The target is a DUF438 domain-containing protein from Archaea.

Target sequence: MEEVKQIQNIIDELNQRPIKEYKKMKIEEISRELRDVMEFEQKSFQKIEELEKKGINPDLTKYAKIVCKNTTEREIAEIQEVYLTKIDKEYLNSK

Starting binder sequence: MKRKKIKFSKKQRKRLKIIAEGLKLLAEKEGADKEELYSNLIELLEYLFGVEFEEEYLKIFFEN

Modelled complex:
Amino acid sequence: MEEVKQIQNIIDELNQRPIKEYKKMKIEEISRELRDVMEFEQKSFQKIEELEKKGINPDLTKYAKIVCKNTTEREIAEIQEVYLTKIDKEYLNSK
Amino acid sequence: MKRKKIKFSKKQRKRLKIIAEGLKLLAEKEGADKEELYSNLIELLEYLFGVEFEEEYLKIFFEN
């Protein structure tokens, strides 16, 4: 029961992640956001795997892994697009 | 087990050099820590591709 609550809490955190305006951020802030999402995904996935090894509801752990990957991959792609756009613009402006 | 070591094509190495130069210019413009930006980018790329950068590719970022 406690393990099911922990997985549900992870799913809830993933669904409640705030929408951020990455285009308005300085490059150092964007870099930290990207690292933060990567670290959040790693910690969340590791926790789900630990709970999976305890043999709790396998459909729930499977779903949590899918939500974790889909949510964080989408966020990383968004941040990466902004990050690379700023980098390329600065490089081209220097030419 | 260890992550795979990656070999970048000539085009990919050129892309990495462009990214490194653009980050350097942005860091200078914004007063940011260039080496922190490079470290975070390298970690991301290693994470996304499941690889470990060889020393020759790390030089693109830290010897420029």

All structures and outcomes here are computed by a prediction model rather than measured, so real binding may differ.

Problem: What does Leu26→Met + Glu30→Tyr + Leu48→Thr do? In the binder's first helix, Leu26 rests on target Ile27, Lys86, Ile87 and Glu90, while Glu30 contacts target Lys26 and hydrogen-bonds to the Ile27 backbone. Leu48, in the second helix, grazes target Ile76 and Gln80.

Solution: The trial is computed to be strongly unfavorable. The binder can no longer be placed reliably. Losing the Glu30 hydrogen bond may matter, but no single swap can be blamed.

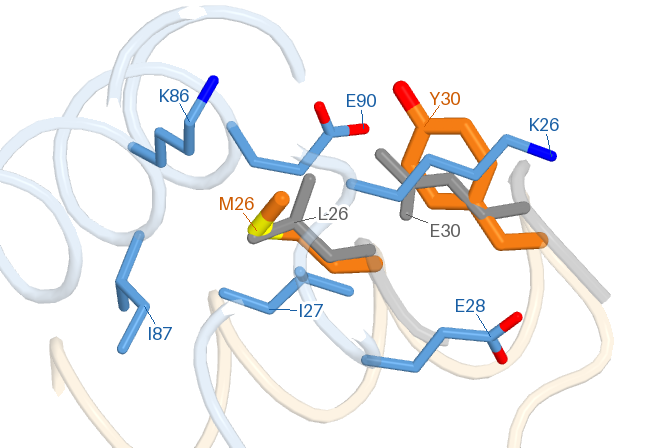
Leu26→Met and Glu30→Tyr near target Lys26, Ile27, Ile87 and Glu90, with old side chains gray, new ones orange and target residues blue. Each close-up shows one of several predicted models, with close polar atoms joined by dashes; the description keeps to bonds found in a majority of the models.

Problem: How does Asn40→Thr + Tyr47→Glu fare in the second helix? Asn40 hydrogen-bonds to target Ser31 and Arg35. Tyr47 lies against target Met38 and Gln42 and hydrogen-bonds to Glu41.

Solution: The pair is computed to be neutral, so the starting design remains the current lead. Thr40 keeps only the Arg35 bond, and Glu47 only the Met38 contact. Binder Leu41 and Leu48 gain packing on target Tyr83 and Met38, respectively, which may offset the losses.

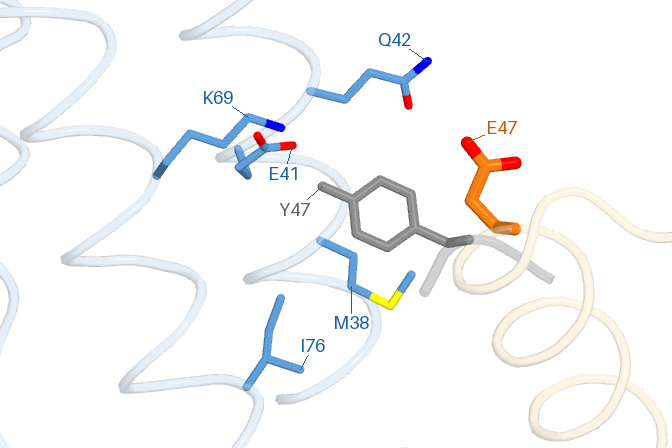
Tyr47→Glu beside target Met38, Glu41 and Gln42.

Problem: What about Arg15→Ile + Glu21→Gln in the first helix? Arg15 forms a salt bridge with target Asp88, and Glu21 leans on target Tyr91.

Solution: This combination is computed to be unfavorable. Gln21 still meets Tyr91, but Ile15 finds no lasting partner, and binder Ile19 loses target Leu84. The missing charge pair is a plausible cause, though the swaps are not separated.

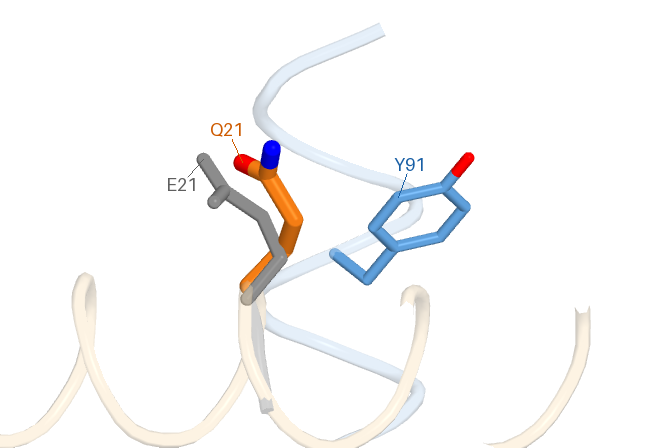
Glu21→Gln beside target Tyr91.

Problem: What follows from Leu44→Gly? This second-helix leucine packs against target Leu34.

Solution: The swap is computed to be favorable, and it enters the current lead. Gly44 only brushes target Leu34, Met38, Ile76 and Gln80. Binder Leu37, however, gains a backbone hydrogen bond to target Tyr83, and binder Asn40 adds a bond to the target's Ser31 backbone and packing on Arg35. A close approach between binder Glu36 and target Glu28, both negative, disappears, as do two packing contacts. Glycine usually destabilizes helices, but here removing bulk probably lets the helix seat better.

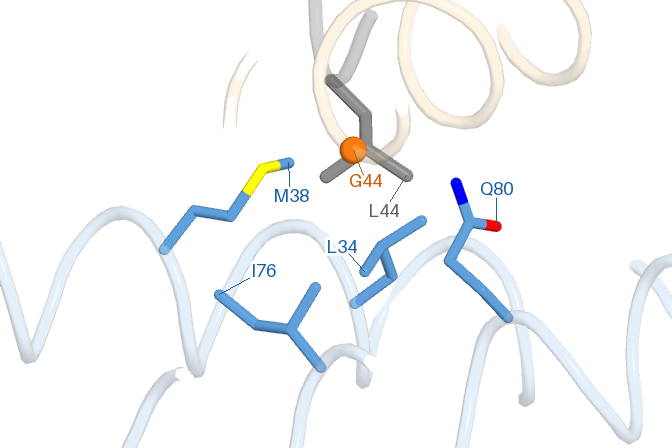
Leu44→Gly among target Leu34, Met38, Ile76 and Gln80.

Problem: How does the second helix take Leu37→Ile + Leu48→Asp? Leu37 touches target Ile27 and Glu28, besides its backbone bond to Tyr83. Leu48 now sits on target Ile76, Ala77 and Gln80.

Solution: Together they are computed to be unfavorable. Ile37 keeps its contacts and adds packing on target Ser31 and Tyr83, but Asp48 hardly reaches Gln80. Binder Asn40 also loses its bond to target Arg35. A short, charged side chain probably suits the largely nonpolar Ile76 and Ala77 patch poorly, although Ile37 may share responsibility.

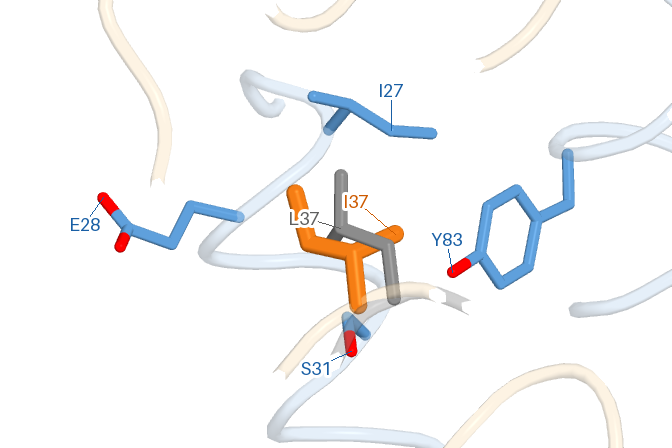
Leu37→Ile near target Ile27, Glu28, Ser31 and Tyr83.

Problem: And Leu37→Tyr alone? The leucine again starts against target Ile27 and Glu28, with its backbone bonded to Tyr83.

Solution: A large unfavorable effect is computed. Tyr37 retains those contacts and adds target Ser31, while binder Ala32 loses target Glu28 and a few contacts form elsewhere. These changes do not explain the size of the setback, though the ring may be too bulky here.

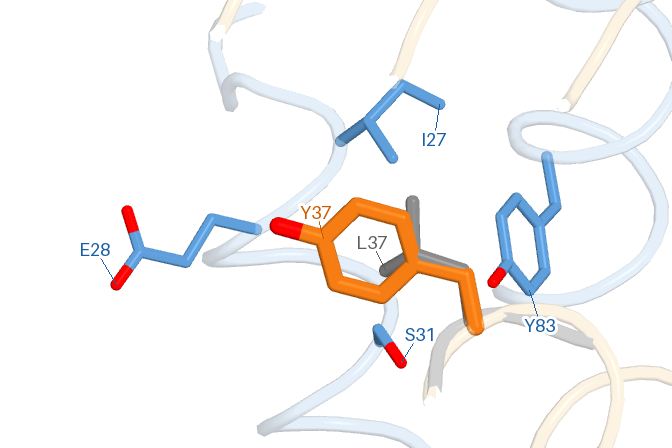
Leu37→Tyr near target Ile27, Glu28, Ser31 and Tyr83.

Problem: What comes of Ile18→Met + Leu45→Phe + Tyr47→Phe? Ile18, in the first helix, lies on target Tyr91. In the second, Leu45 skims target Gln80, while Tyr47 contacts target Ile76 and hydrogen-bonds to Glu41.

Solution: The trio is computed to be favorable, and all three swaps join the current lead. Met18 stays on Tyr91, and Phe45 reaches target Leu84. Phe47 gives up the hydrogen bond but packs against target Met38, Glu41, Glu73 and Ile76, and binder Leu41 gains target Ile87. Broader nonpolar packing is the likely benefit, with the credit shared.

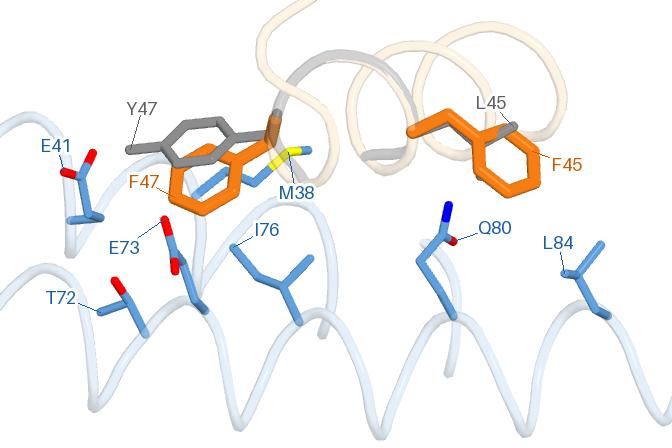
Tyr47→Phe and Leu45→Phe with target Met38, Glu41, Glu73, Ile76, Gln80 and Leu84.

Problem: What does Leu25→Ile change? This first-helix residue makes only glancing contact with target Glu90 and Ser94.

Solution: The computed effect is negligible, and Leu25 stays. Ile25 does pack on Glu90, but a nonpolar touch on a charged residue at the interface's edge probably offers little.

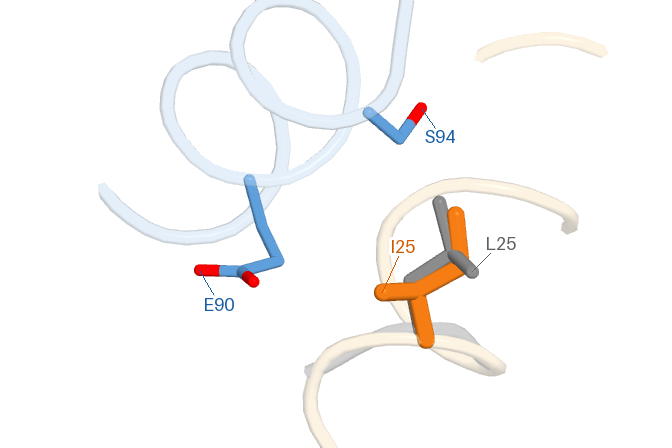
Leu25→Ile near target Glu90 and Ser94.

Problem: How does Glu21→Asn compare? The first-helix glutamate rests against target Tyr91.

Solution: It is computed to be neutral and is not kept. Asn21 holds the Tyr91 contact, as glutamine did, suggesting that the charge is dispensable. Elsewhere, target Arg35 trades its bonds to binder Asn40 and Glu43 for a salt bridge with binder Glu36.

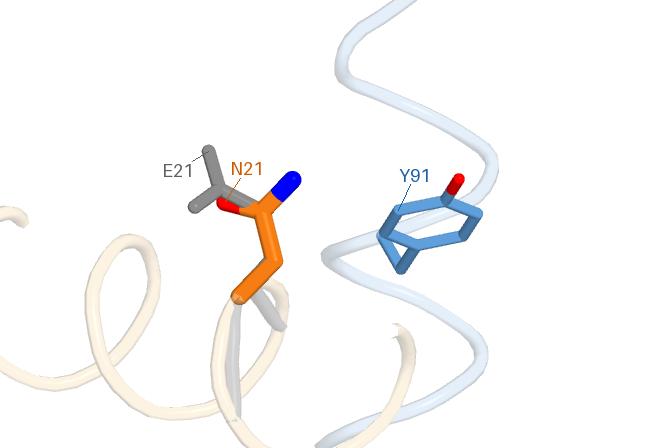
Glu21→Asn beside target Tyr91.

Problem: What happens with Gly22→Tyr? This first-helix glycine is just within reach of target Ile87, Glu90 and Tyr91.

Solution: No real change is computed, so the current lead stands. Tyr22 packs on Glu90 and Tyr91 and hydrogen-bonds to target Ser94. Meanwhile binder Ile19 loses target Ile87, and binder Glu21 loses Tyr91, so the ring seems to gain contacts at its neighbors' expense.

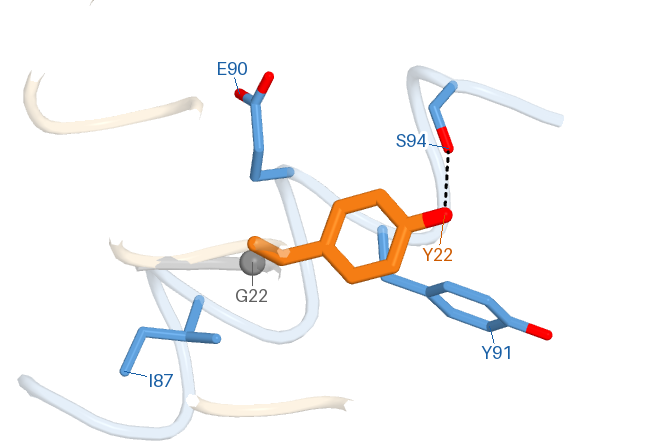
Gly22→Tyr among target Ile87, Glu90, Tyr91 and Ser94.

Problem: What is the effect of Ala32→Ser? The alanine, in the loop between the binder's helices, touches target Glu28.

Solution: This swap is computed to be neutral and is left behind. Ser32 hydrogen-bonds to Glu28, while binder Leu37 loses contact with it. An exposed hydrogen bond competes with water, which may explain the lack of gain.

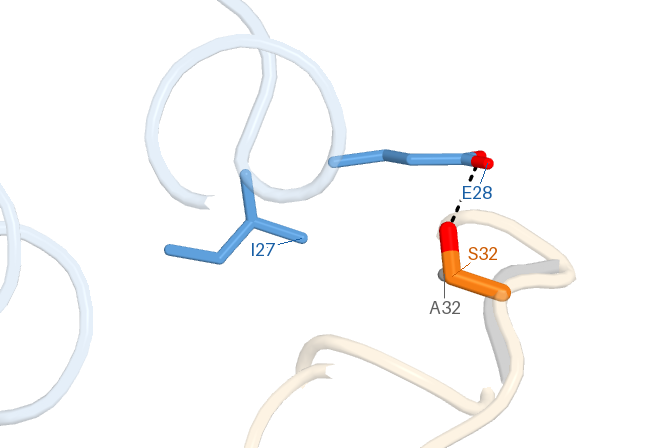
Ala32→Ser near target Ile27 and Glu28.

Problem: How does Leu23→Met fare? The first-helix leucine nestles against target Tyr83 and Ile87.

Solution: The result is computed to be unfavorable. Met23 keeps both partners and adds target Ile27, so the contacts give no clear explanation. The compact, branched leucine may fit this hydrophobic patch better than flexible methionine.

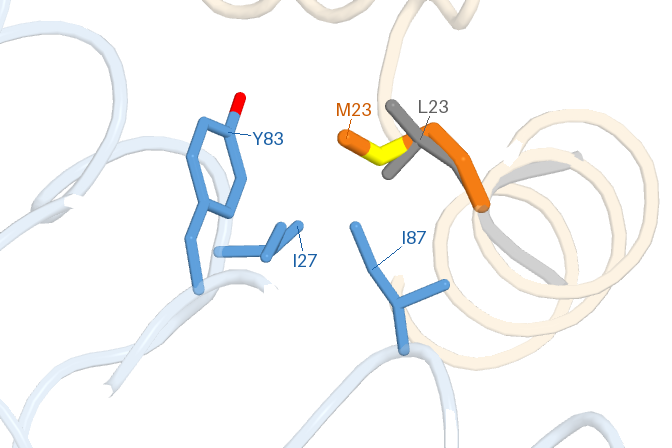
Leu23→Met among target Ile27, Tyr83 and Ile87.

Problem: What does Leu26→Gly + Gly50→Asn bring? Leu26, in the first helix, presses on target Ile27, Lys86 and Glu90. Gly50, in a loop after the second helix, has no consistent target contact.

Solution: The pair is computed to be favorable and becomes part of the current lead. Gly26 only grazes Ile27 and Glu90, and Asn50 still has no steady partner. Binder Glu30 gains a hydrogen bond to the target's Glu28 backbone, despite nearing that residue's negative charge, while binder Phe47 loses target Met38. Less bulk may let the first helix settle closer, but an indirect contribution from Asn50 is possible.

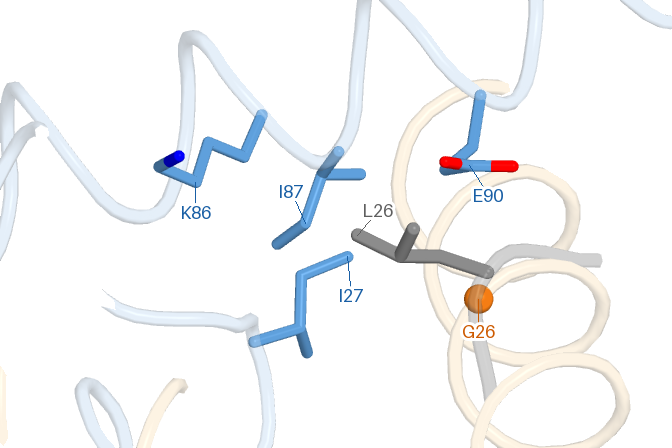
Leu26→Gly near target Ile27, Lys86, Ile87 and Glu90.

Problem: Does Ser39→Tyr matter? This second-helix serine lightly touches target Arg35.

Solution: It is computed to make little difference, and Ser39 remains. Tyr39 packs on Arg35, as aromatic rings often do. That arginine already engages binder Asn40 and Glu43, so another partner may add little.

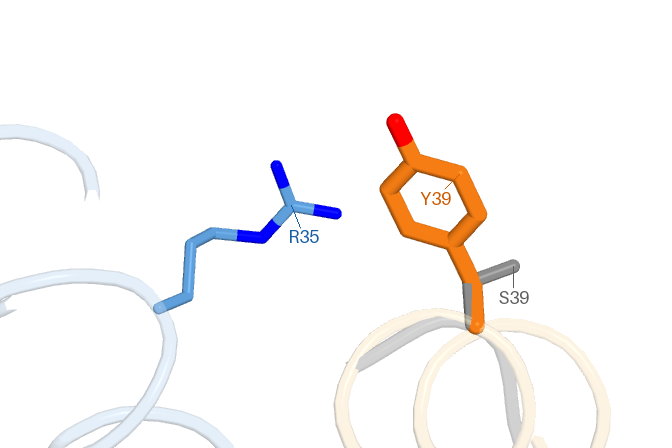
Ser39→Tyr beside target Arg35.

Problem: What about Met18→Leu + Gly22→Leu + Glu43→Ser? In the first helix, Met18 lies on target Tyr91, and Gly22 skirts target Ile87, Glu90 and Tyr91. In the second, Glu43 forms a salt bridge with target Arg35 and contacts Met38.

Solution: The set is computed to be strongly unfavorable, leaving no dependable binding arrangement. Serine cannot make the salt bridge, and two new leucines near Tyr91 might fit awkwardly. The cause is unresolved, since position 22 earlier accepted tyrosine and the bridge was once lost without harm.

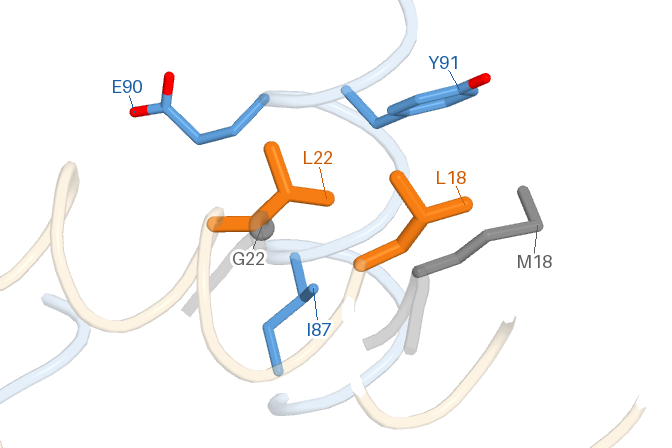
Gly22→Leu and Met18→Leu near target Ile87, Glu90 and Tyr91.

Problem: How does Met18→Ile + Gly26→Leu + Phe47→Tyr turn out? In the first helix, Met18 touches target Tyr91, and Gly26 brushes target Ile27 and Glu90. Phe47, in the second, packs on target Glu41, Glu73 and Ile76.

Solution: Restoring these starting residues is computed to be unfavorable, so the current lead holds. Ile18 keeps Tyr91, and Leu26 regains its packing. Tyr47 recovers the Glu41 hydrogen bond but loses Glu73, and binder Glu30 loses its bond to the target's Glu28 backbone. That bond accompanied Gly26 earlier, which fits a need for room there without isolating it.

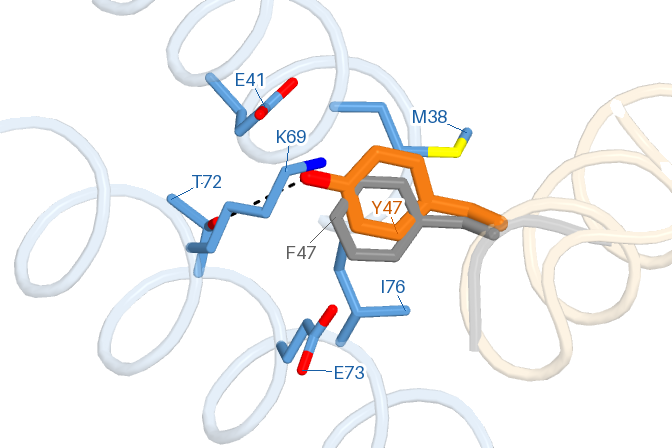
Phe47→Tyr near target Met38, Glu41, Glu73 and Ile76.

The best design overall carries Ile18→Met + Leu26→Gly + Leu44→Gly + Leu45→Phe + Tyr47→Phe + Gly50→Asn. It is computed to be far more favorable than the start, with a confidently predicted interface.

Final binder sequence: MKRKKIKFSKKQRKRLKMIAEGLKLGAEKEGADKEELYSNLIEGFEFLFNVEFEEEYLKIFFEN

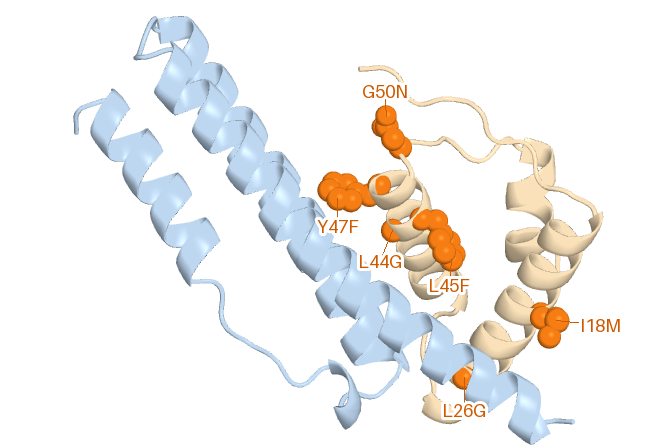
The final complex, with the target pale blue, the binder pale orange and side chains that differ from the start as orange spheres.

Against this target, the predictions favor two helices with a nonpolar face. Binder Ile19, Leu23, Leu41 and Phe45 cover target Tyr83, Leu84 and Ile87, while Met18 meets target Tyr91. Binder Phe47 and Leu48 cover the area around target Ile76. Leucine is the preferred side chain at binder positions 23 and 37.

The favored designs also leave room, with glycine at binder position 44 and, less certainly, at 26. Around this core they keep salt bridges from binder Arg15, Lys29 and Glu43 to target Asp88, Glu90 and Arg35, respectively. Binder Glu30 hydrogen-bonds to the target backbone at Ile27 and Glu28, and binder Asn40 to target Ser31 and Arg35.

The predictions argue against tyrosine at binder position 37 and methionine at 23. On evidence from combined swaps only, they also discourage small polar residues at 48 and replacing Arg15 or Glu30. Extra contacts from binder positions 22, 25, 32 and 39 bring no computed gain.